# Designing an antibody against a phage tail assembly protein

The target was a phage tail assembly protein, or possibly one domain of it.

Target sequence: MARYDHEKLIEGLNNLTGFDFTKAELRVRREGDVMPDITFSKRFQAEIAAIALKESAKVLMTMPISDFAEMCAEVGVFLLRGSAEKKGLHLDNNAEELPSDLESAEA

Its site was largely helical, mixing lysines and arginines with exposed hydrophobic side chains. The binder was an antibody Fv.

Starting design: VH: QVQLVQSGAEVKKPGASVKVSCKASGYTFTDYAIQWVRQAPGQGLEWMGEIFPSVGFAEYTENFKDRVTMTRDTSTSTVYMELSSLRSEDTAVYYCARDKQVSSHYYALDVWGQGTLVTVSS VL: DIQMTQSPSSLSASVGDRVTITCGASENILIAVNWYQQKPGKAPKLLIYGASNLEDGVPSRFSGSGSGTDFTLTISSLQPEDFATYYCQNNLTDELTFGQGTKVEIK

Structure prediction before any mutation:
Amino acid sequence: MARYDHEKLIEGLNNLTGFDFTKAELRVRREGDVMPDITFSKRFQAEIAAIALKESAKVLMTMPISDFAEMCAEVGVFLLRGSAEKKGLHLDNNAEELPSDLESAEA
Amino acid sequence: QVQLVQSGAEVKKPGASVKVSCKASGYTFTDYAIQWVRQAPGQGLEWMGEIFPSVGFAEYTENFKDRVTMTRDTSTSTVYMELSSLRSEDTAVYYCARDKQVSSHYYALDVWGQGTLVTVSS
Amino acid sequence: DIQMTQSPSSLSASVGDRVTITCGASENILIAVNWYQQKPGKAPKLLIYGASNLEDGVPSRFSGSGSGTDFTLTISSLQPEDFATYYCQNNLTDELTFGQGTKVEIK
């Protein structure tokens, strides 16, 4: 597998639940991953991508290293974006900027 | 309509090899992993390994890794399992099964071949 | 490796009886359990996936429950065609381990 489908990955990530997170974590912890925050583990990120893409993580790991690293990074960014939204900072995708009040407070 | 059809029964002597085929039809062959499971007479099910037809990557359990090779031919939608250095305890029915890739959370063996009896006798 | 231990190893029951088969996992596998039915001389058939999800075409008298380490397959009203051996299977890890089987005999 030379590359992965970026659009399919994003669509799949949006359909995942906390069960998918927990299952992926148990899989990688059992295989010896000791990362304190599992969301930074490349092996975990690959498991999440596998669920989202409906592929085996082992198949995904046959990709060239640059494609694999890009895929894992997209998962990592997706998980962080959800955290930012929980803090009440909602970025308007159509506006591409933070609200003026927030920008002033942070300046 | 989804089917896995396996090759016929084999009788082998100890030390020989056997190659069992499993032909898939009724679905996109490269979208699903194929698992191999064997069952000795009167015994339970023993998982042997899996192959991913899209890339040809295969993985085997520790008990079989030195004696088993799984391959596929995408042009005929067929997987093969070859077991070498046969012993009498390898007498079993060998099954191929499609690994259902559930969109949300689960893998399960939803379609099975009819089984191939391999008899190893001196 | 995750070991799956079934109980009982065999049982006899009458048509119409409620039958319960249990499966214990050696460690937490969430709900990653499948159940299969195998009739004599036939390949196994998937009944339940993900502990409780009924495979298409399986009669509604079959049900599954449990999470963590303790799982149950129930046949609410045993029918003559349910004479078979039943297997649970770990599906959390890459090594797909089966329970030893439970033989159900119709009396």
């Amino acid at each position: 597998m030379a590359r992965y489908d970026h659009e399919k990955l994003i669509e799949g990530l949006n359909n995942l639940t906390g069960f998918d997170f927990t299952k992926a974590e148990l899989r990688v912890r059992r295989e010896g991953d000791v990362m304190p925050d599992i969301t930074f583990s490349k092996r975990f990120q690959a498991e999440i991508a596998a669920i989202a893409l409906k592929e085996s993580a082992k198949v995904l790991m046959t990709m060239p290293i640059s494609d694999f690293a890009e895929m894992c990074a997209e998962v990592g960014v997706f998980l962080l974006r959800g955290s930012a939204e929980k803090k009440g900072l909602h970025l308007d995708n159509n506006a591409e900027e933070l609200p003026s009040d927030l920008e002033s407070a942070e300046a | 309509q989804v089917q896995l059809v396996q090759s016929g029964a084999e009788v082998k002597k100890p030390g020989a090899s056997v190659k069992v085929s499993c032909k898939a039809s009724g679905y996109t062959f490269t979208d699903y992993a194929i698992q191999w499971v064997r069952q000795a007479p009167g015994q339970g099910l023993e998982w042997m390994g899996e192959i991913f037809p899209s890339v040809g990557f295969a993985e085997y359990t520790e008990n079989f890794k030195d004696r088993v090779t799984m391959t596929r031919d995408t042009s005929t939608s067929t997987v093969y399992m070859e077991l070498s250095s046969l012993r009498s305890e390898d007498t079993a029915v060998y099954y191929c099964a499609r690994d259902k890739q559930v969109s949300s959370h689960y893998y399960a063996l939803d379609v099975w071949g009819q089984g191939t009896l391999v008899t190893v006798s001196s | 490796d995750i070991q799956m231990t079934q109980s009982p190893s065999s049982l006899s029951a009458s048509v119409g009886d409620r039958v319960t088969i249990t499966c214990g996992a050696s460690e937490n596998i969430l709900i990653a359990v499948n159940w299969y039915q195998q009739k004599p001389g036939k390949a196994p058939k998937l009944l339940i996936y993900g502990a409780s999800n009924l495979e298409d075409g399986v009669p509604s008298r079959f049900s599954g429950s449990g999470s963590g380490t303790d799982f149950t397959l129930t046949i609410s009203s045993l029918q003559p065609e349910d004479f078979a051996t039943y297997y649970c299977q770990n599906n959390l890890t890459d090594e797909l381990t089966f329970g030893q089987g439970t033989k159900v005999e119709i009396k």

Numbering runs sequentially along each chain. Binder residues are marked VH or VL, and unmarked residues belong to the target. Every structure and binding outcome here came from computation rather than experiment. Each candidate was compared with the parent sequence, the best design up to that point.

## 1. VL L92K

The VL L92K variant's predicted engagement with the target faded. In CDR-L3, VL Leu92 had rested against Leu26 and Arg27, with a backbone hydrogen bond to Arg27. Lysine yielded no reliable pose, perhaps because a positive charge suited this hydrophobic and basic patch poorly.

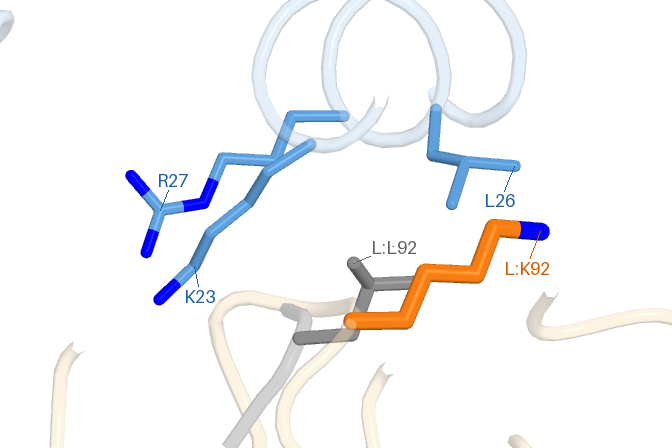
VL L92K near target Lys23, Leu26 and Arg27, with the old side chain gray, the new one orange and target residues blue. In every panel, a dashed line is a polar contact in that particular model; some don't hold up in repeat predictions, and the text doesn't count them.

## 2. VL L30M

Given VL L30M, the binder was predicted to bind about as before. In CDR-L1, leucine had touched Thr22, Lys23 and Leu26. Methionine, similarly hydrophobic, kept these and reached Phe19 without evident benefit, so leucine stayed.

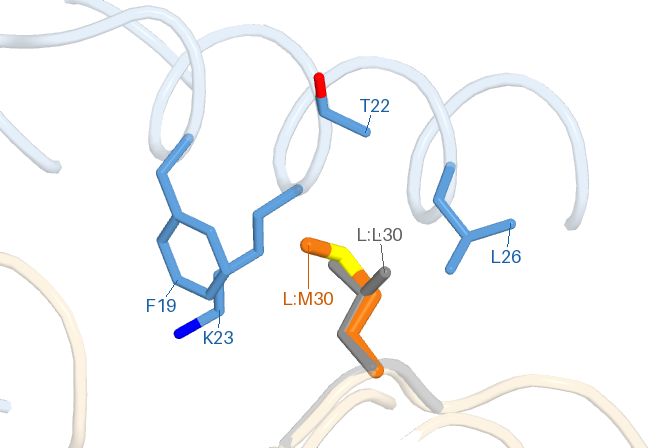
VL L30M with target Phe19, Thr22, Lys23 and Leu26, the old binder overlaid on the new pose.

## 3. VH S104Y

VH S104Y was predicted to leave the binder better able to bind. The CDR-H3 serine had only grazed Asp20 and Ile51, whereas tyrosine settled against Gly12, Asn15, Leu16, Ala52 and Lys54. Its broad ring probably covered surface that serine could not reach. This became the parent sequence.

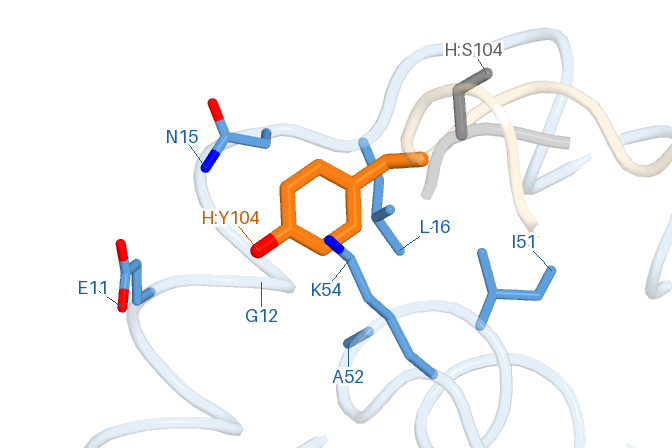
VH S104Y among target Glu11, Gly12, Asn15, Leu16, Ile51, Ala52 and Lys54.

## 4. VH Y107D/VL A32Y

With VH Y107D/VL A32Y in place, predicted affinity was much higher. VL Ala32 in CDR-L1 had lacked stable contact, but tyrosine hydrogen-bonded to the Phe19 backbone and leaned on Lys23. In CDR-H3, VH Tyr107 had brushed Lys23, Ala50 and Ile51; aspartate brushed only Lys23, though with a complementary charge. VH His105 lost its packing on Phe19, and VL Glu27 its packing on Arg30. Both edits were carried forward, their contributions unresolved.

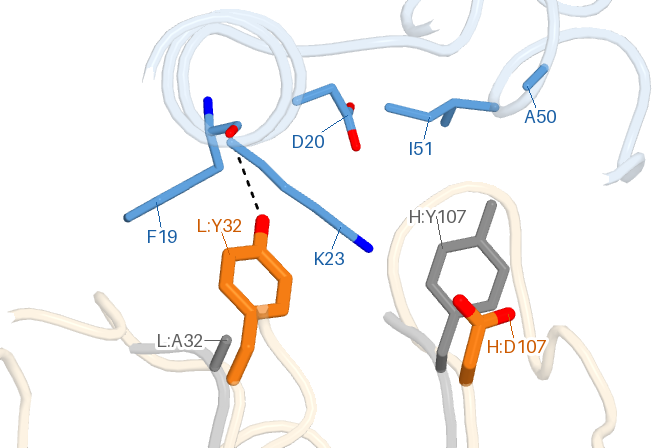
VH Y107D/VL A32Y near target Phe19, Asp20, Lys23, Ala50 and Ile51.

## 5. VL D94H

VL D94H seemed to hurt modelled binding. In the parent sequence, this CDR-L3 aspartate formed salt bridges with Arg27 and Lys58. Histidine, usually neutral, held no lasting contact, and new packing by VH His105 and VL Leu92 apparently could not compensate.

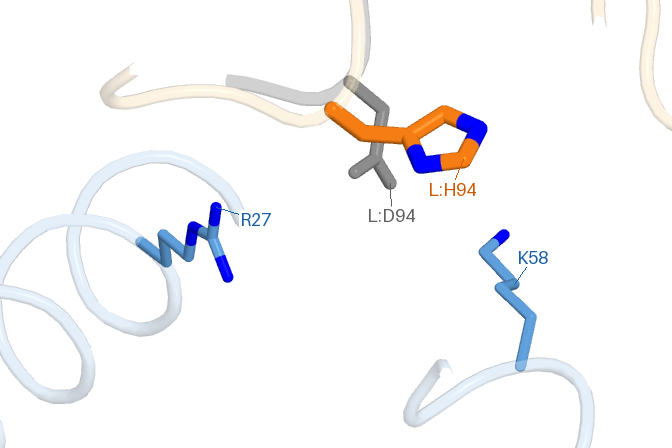
VL D94H beside target Arg27 and Lys58.

## 6. VH Y104V

Computationally, VH Y104V bound less well than the parent sequence. Valine kept none of the tyrosine's contacts, and VH Gln101 lost a hydrogen bond to the Ile51 backbone. A short hydrophobic side chain seemed unable to replace the ring.

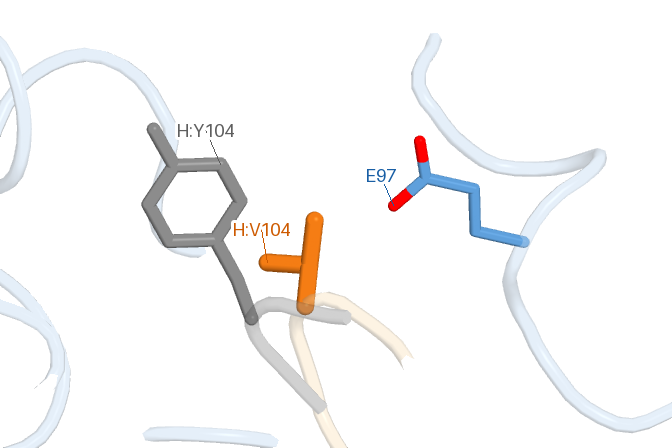
VH Y104V with target Glu97, the old binder overlaid on the new pose.

## 7. VH F57L/S103G

Predicted engagement intensified with VH F57L/S103G. In CDR-H2, leucine lay against Lys58 as phenylalanine had. In CDR-H3, glycine skimmed Lys54, where serine had made no stable contact, and VH Gln101 shifted its hydrogen bond from the backbone of Ile51 to that of Lys54. Glycine may have let the loop adjust, but neither edit was tested alone. Both entered the parent sequence.

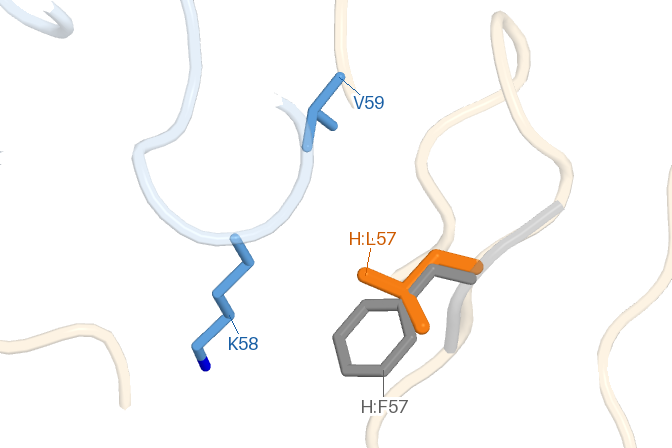
VH F57L near target Lys58 and Val59.

## 8. VH Y32H/Y104S

Given VH Y32H/Y104S, the binder was expected to bind worse. Neither residue at VH 32, in CDR-H1, engaged the target steadily. VH Ser104 merely grazed Lys23, making the lost tyrosine packing the likelier cause. The parent sequence's salt bridge between VH Asp107 and Lys23 also disappeared, and VL Asp94 came near the like-charged Glu31.

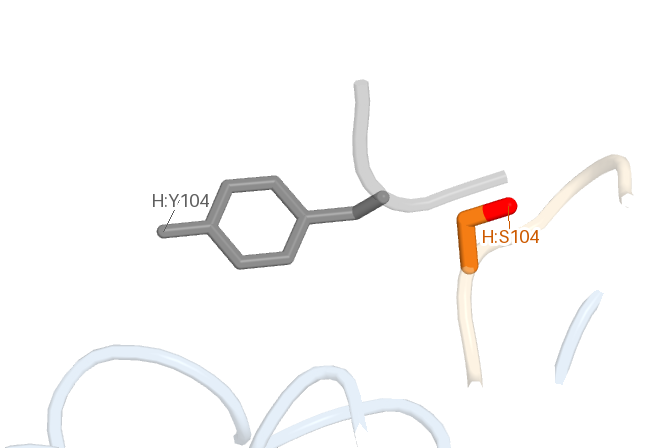
VH Y104S, the old binder overlaid on the new pose, with no target residue close enough to draw.

## 9. VH E59Y/VL D94I

VH E59Y/VL D94I was predicted to leave the binder far less able to bind. Both new side chains touched Lys58, but the salt bridges from VH Glu59 in CDR-H2 to Lys58, and from VL Asp94 to Arg27 and Lys58, were gone. Packing appeared a poor substitute for charge pairing here.

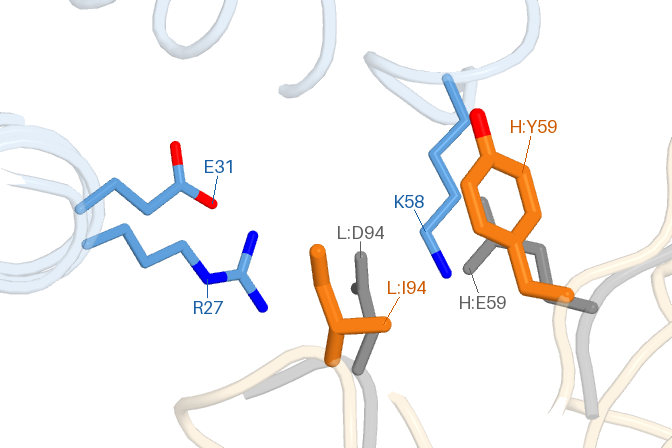
VH E59Y/VL D94I near target Arg27, Glu31 and Lys58.

## 10. VL D94Y

With VL D94Y, predicted affinity was lower. Tyrosine lay against Arg27, Glu47 and Lys58 and hydrogen-bonded to Glu47, while VL Leu92 traded packing on Arg27 for Lys23. The added contact apparently did not repay the aspartate's lost salt bridges.

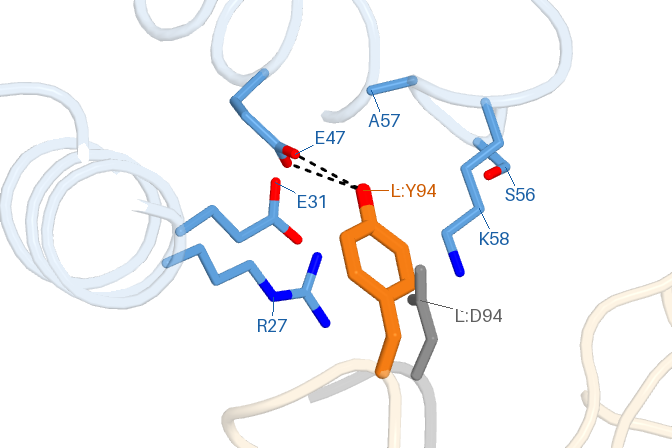
VL D94Y among target Arg27, Glu31, Glu47, Ser56, Ala57 and Lys58.

## 11. VH Y104S/H105N

VH Y104S/H105N appeared to weaken modelled binding. In CDR-H3, asparagine preserved the histidine's hydrogen bond to Asp20 but not its packing, and serine had no persistent contact. Polar links from VH Gln101, VH Asp107 and VL Tyr32 also vanished, suggesting a wider loosening.

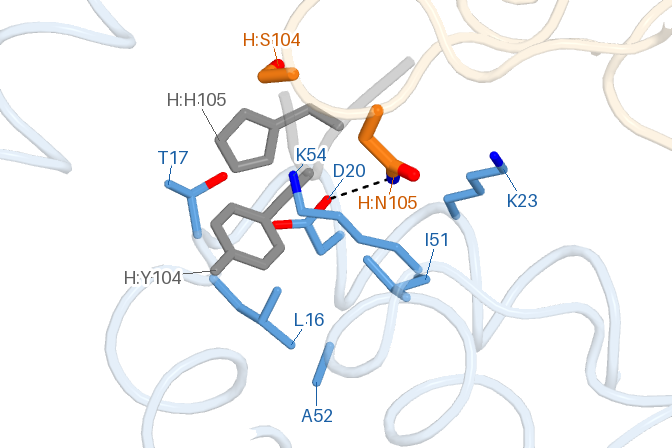
VH Y104S/H105N near target Leu16, Thr17, Asp20, Lys23, Ile51, Ala52 and Lys54.

## 12. VH E59Q

Computationally, VH E59Q bound comparably to the parent sequence. Glutamine still rested on Lys58 and replaced the salt bridge with a hydrogen bond. Although VH Glu50 also lost its salt bridge to Lys58, a neutral polar partner seemed sufficient here. Glutamate was retained.

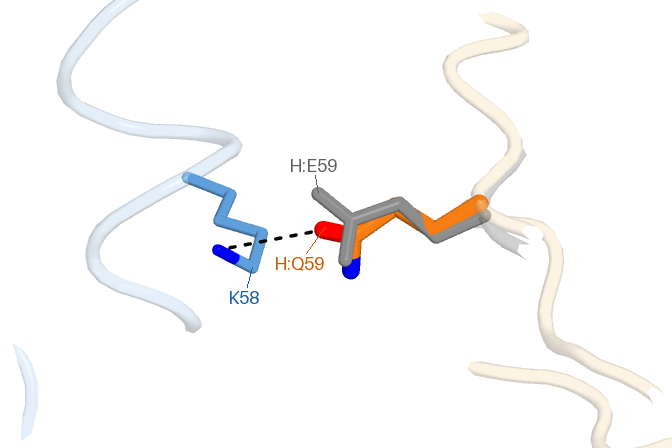
VH E59Q beside target Lys58.

## 13. VH L57F/VL L92I

The VH L57F/VL L92I variant's predicted engagement declined. Phenylalanine touched Lys58 as leucine had. Isoleucine kept the Leu26 contact and the backbone hydrogen bond to Arg27 but no longer packed against that arginine, and VL Asp94 lost its packing on Lys58. Either edit could have been responsible.

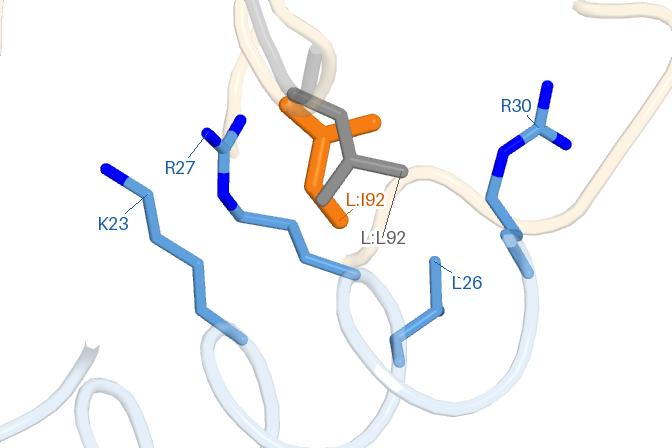
VL L92I near target Lys23, Leu26, Arg27 and Arg30.

## 14. VH V55E/VL D94Y

Given VH V55E/VL D94Y, the binder was predicted to bind far worse. In CDR-H2, glutamate kept the valine's contacts with Met1 and Val59 and hydrogen-bonded to the Met1 backbone. VL Tyr94 reached Arg27 and Glu47, but Lys58 lost its salt bridges to VL 94 and VH Glu50. The drop exceeded that for VL D94Y alone, suggesting an extra cost for placing charge against hydrophobic residues.

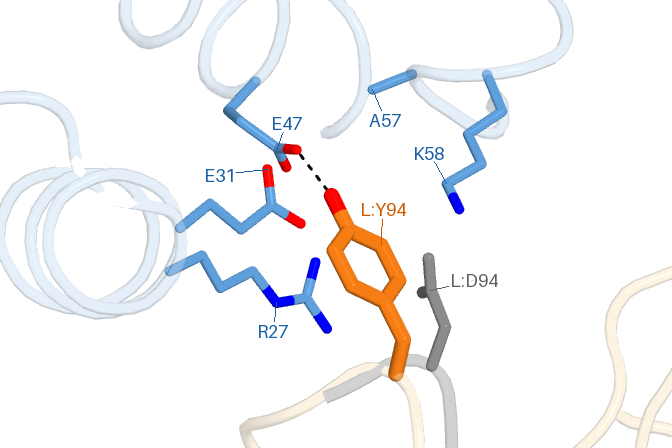
VL D94Y near target Arg27, Glu31, Glu47, Ala57 and Lys58.

## 15. VH Y104S

VH Y104S alone was predicted to leave the binder less able to bind. Serine made no sustained contact, while VH Gln101 lost its hydrogen bond to Lys54, VH Asp107 its salt bridge to Lys23, and VL Leu30 its packing on Lys23. The tyrosine may therefore have steadied its neighbors as well.

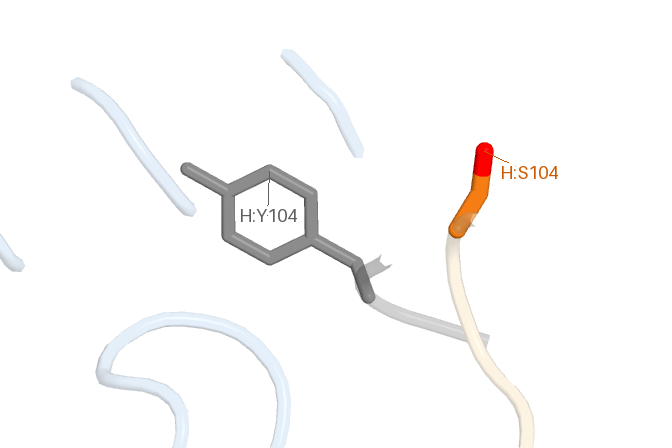
VH Y104S, the old binder overlaid on the new pose, with no target residue in drawing range.

## 16. VL E27W/D94Q

Once VL E27W/D94Q was present, predicted affinity fell. In CDR-L1, tryptophan exchanged the glutamate's salt bridge with Arg30 for packing against Leu26 and Arg30. Glutamine touched Lys58 without the aspartate's salt bridges, and VL Thr93 lost contact with Arg30. Removing acids from this basic surface was the probable cost.

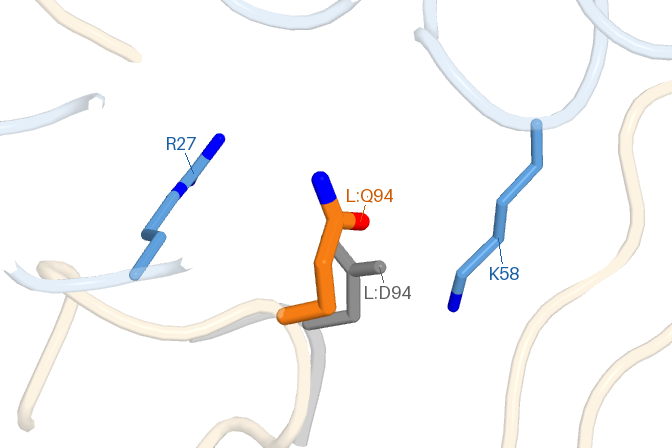
VL D94Q beside target Arg27 and Lys58.

## 17. VL L30I/L92Y

VL L30I/L92Y seemed to hurt modelled binding greatly. Each new residue touched only Leu26, giving up Thr22 and Lys23 at VL 30 and Arg27 at VL 92. VH Glu50 lost its salt bridge, and framework VL Ile2 left Arg30. Leucine's shape may have mattered at either position or both.

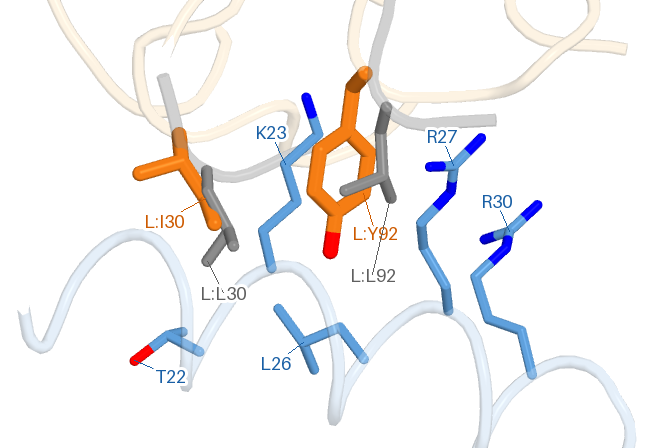
VL L30I/L92Y near target Thr22, Lys23, Leu26, Arg27 and Arg30.

## 18. VL N28S/D94T

Computationally, VL N28S/D94T compared unfavorably with the parent sequence. In CDR-L1, serine lost the asparagine's faint contact with Leu26. Threonine only skimmed Lys58, and the salt bridges of VH Glu50 and VH Asp107 disappeared too. Losing VL Asp94 was again the likelier explanation.

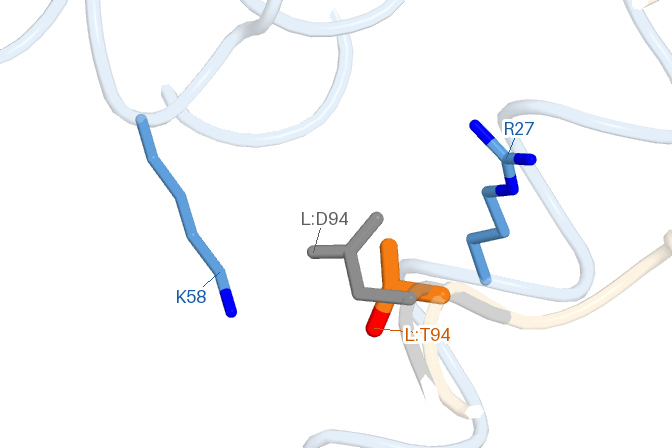
VL D94T beside target Arg27 and Lys58.

## The final design

Candidate 7 was the overall best, carrying VH F57L/S103G/S104Y/Y107D and VL A32Y. It was predicted to bind far better than the starting design, with a confidently modelled interface.

Final sequence: VH: QVQLVQSGAEVKKPGASVKVSCKASGYTFTDYAIQWVRQAPGQGLEWMGEIFPSVGLAEYTENFKDRVTMTRDTSTSTVYMELSSLRSEDTAVYYCARDKQVGYHYDALDVWGQGTLVTVSS VL: DIQMTQSPSSLSASVGDRVTITCGASENILIYVNWYQQKPGKAPKLLIYGASNLEDGVPSRFSGSGSGTDFTLTISSLQPEDFATYYCQNNLTDELTFGQGTKVEIK

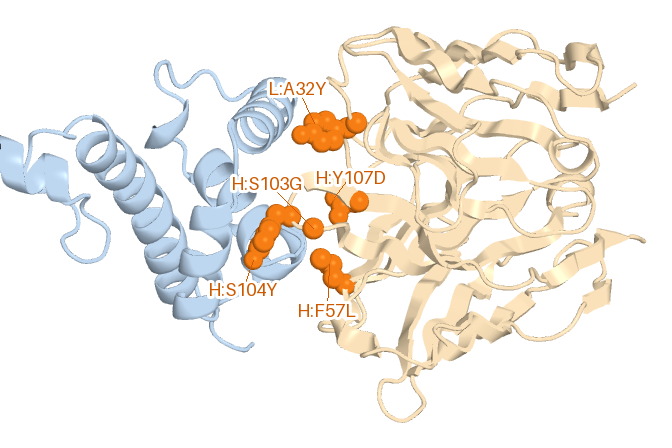
The final complex, with the target pale blue, the binder pale orange and side chains differing from the start as orange spheres.

## What the target wanted from a binder

The predictions most clearly favored tyrosine at VH 104, covering the surface around Leu16 and Ala52, and aspartate at VL 94, pairing with Arg27 and Lys58. They also favored VL Tyr32 with VH Asp107 around Phe19 and Lys23, and VH Leu57 with VH Gly103, though only as pairs.

Around Leu26, the models preferred leucine at VL 92 and accepted leucine or methionine at VL 30. Glutamate or glutamine served at VH 59, facing Lys58. With less direct evidence, they supported keeping VL Glu27 opposite Arg30 and a hydrophobic VH 55 against Val59.

The predictions argued against small side chains at VH 104, lysine at VL 92, and trading the charge at VL 94 for neutral or bulky residues, even those that made new contacts.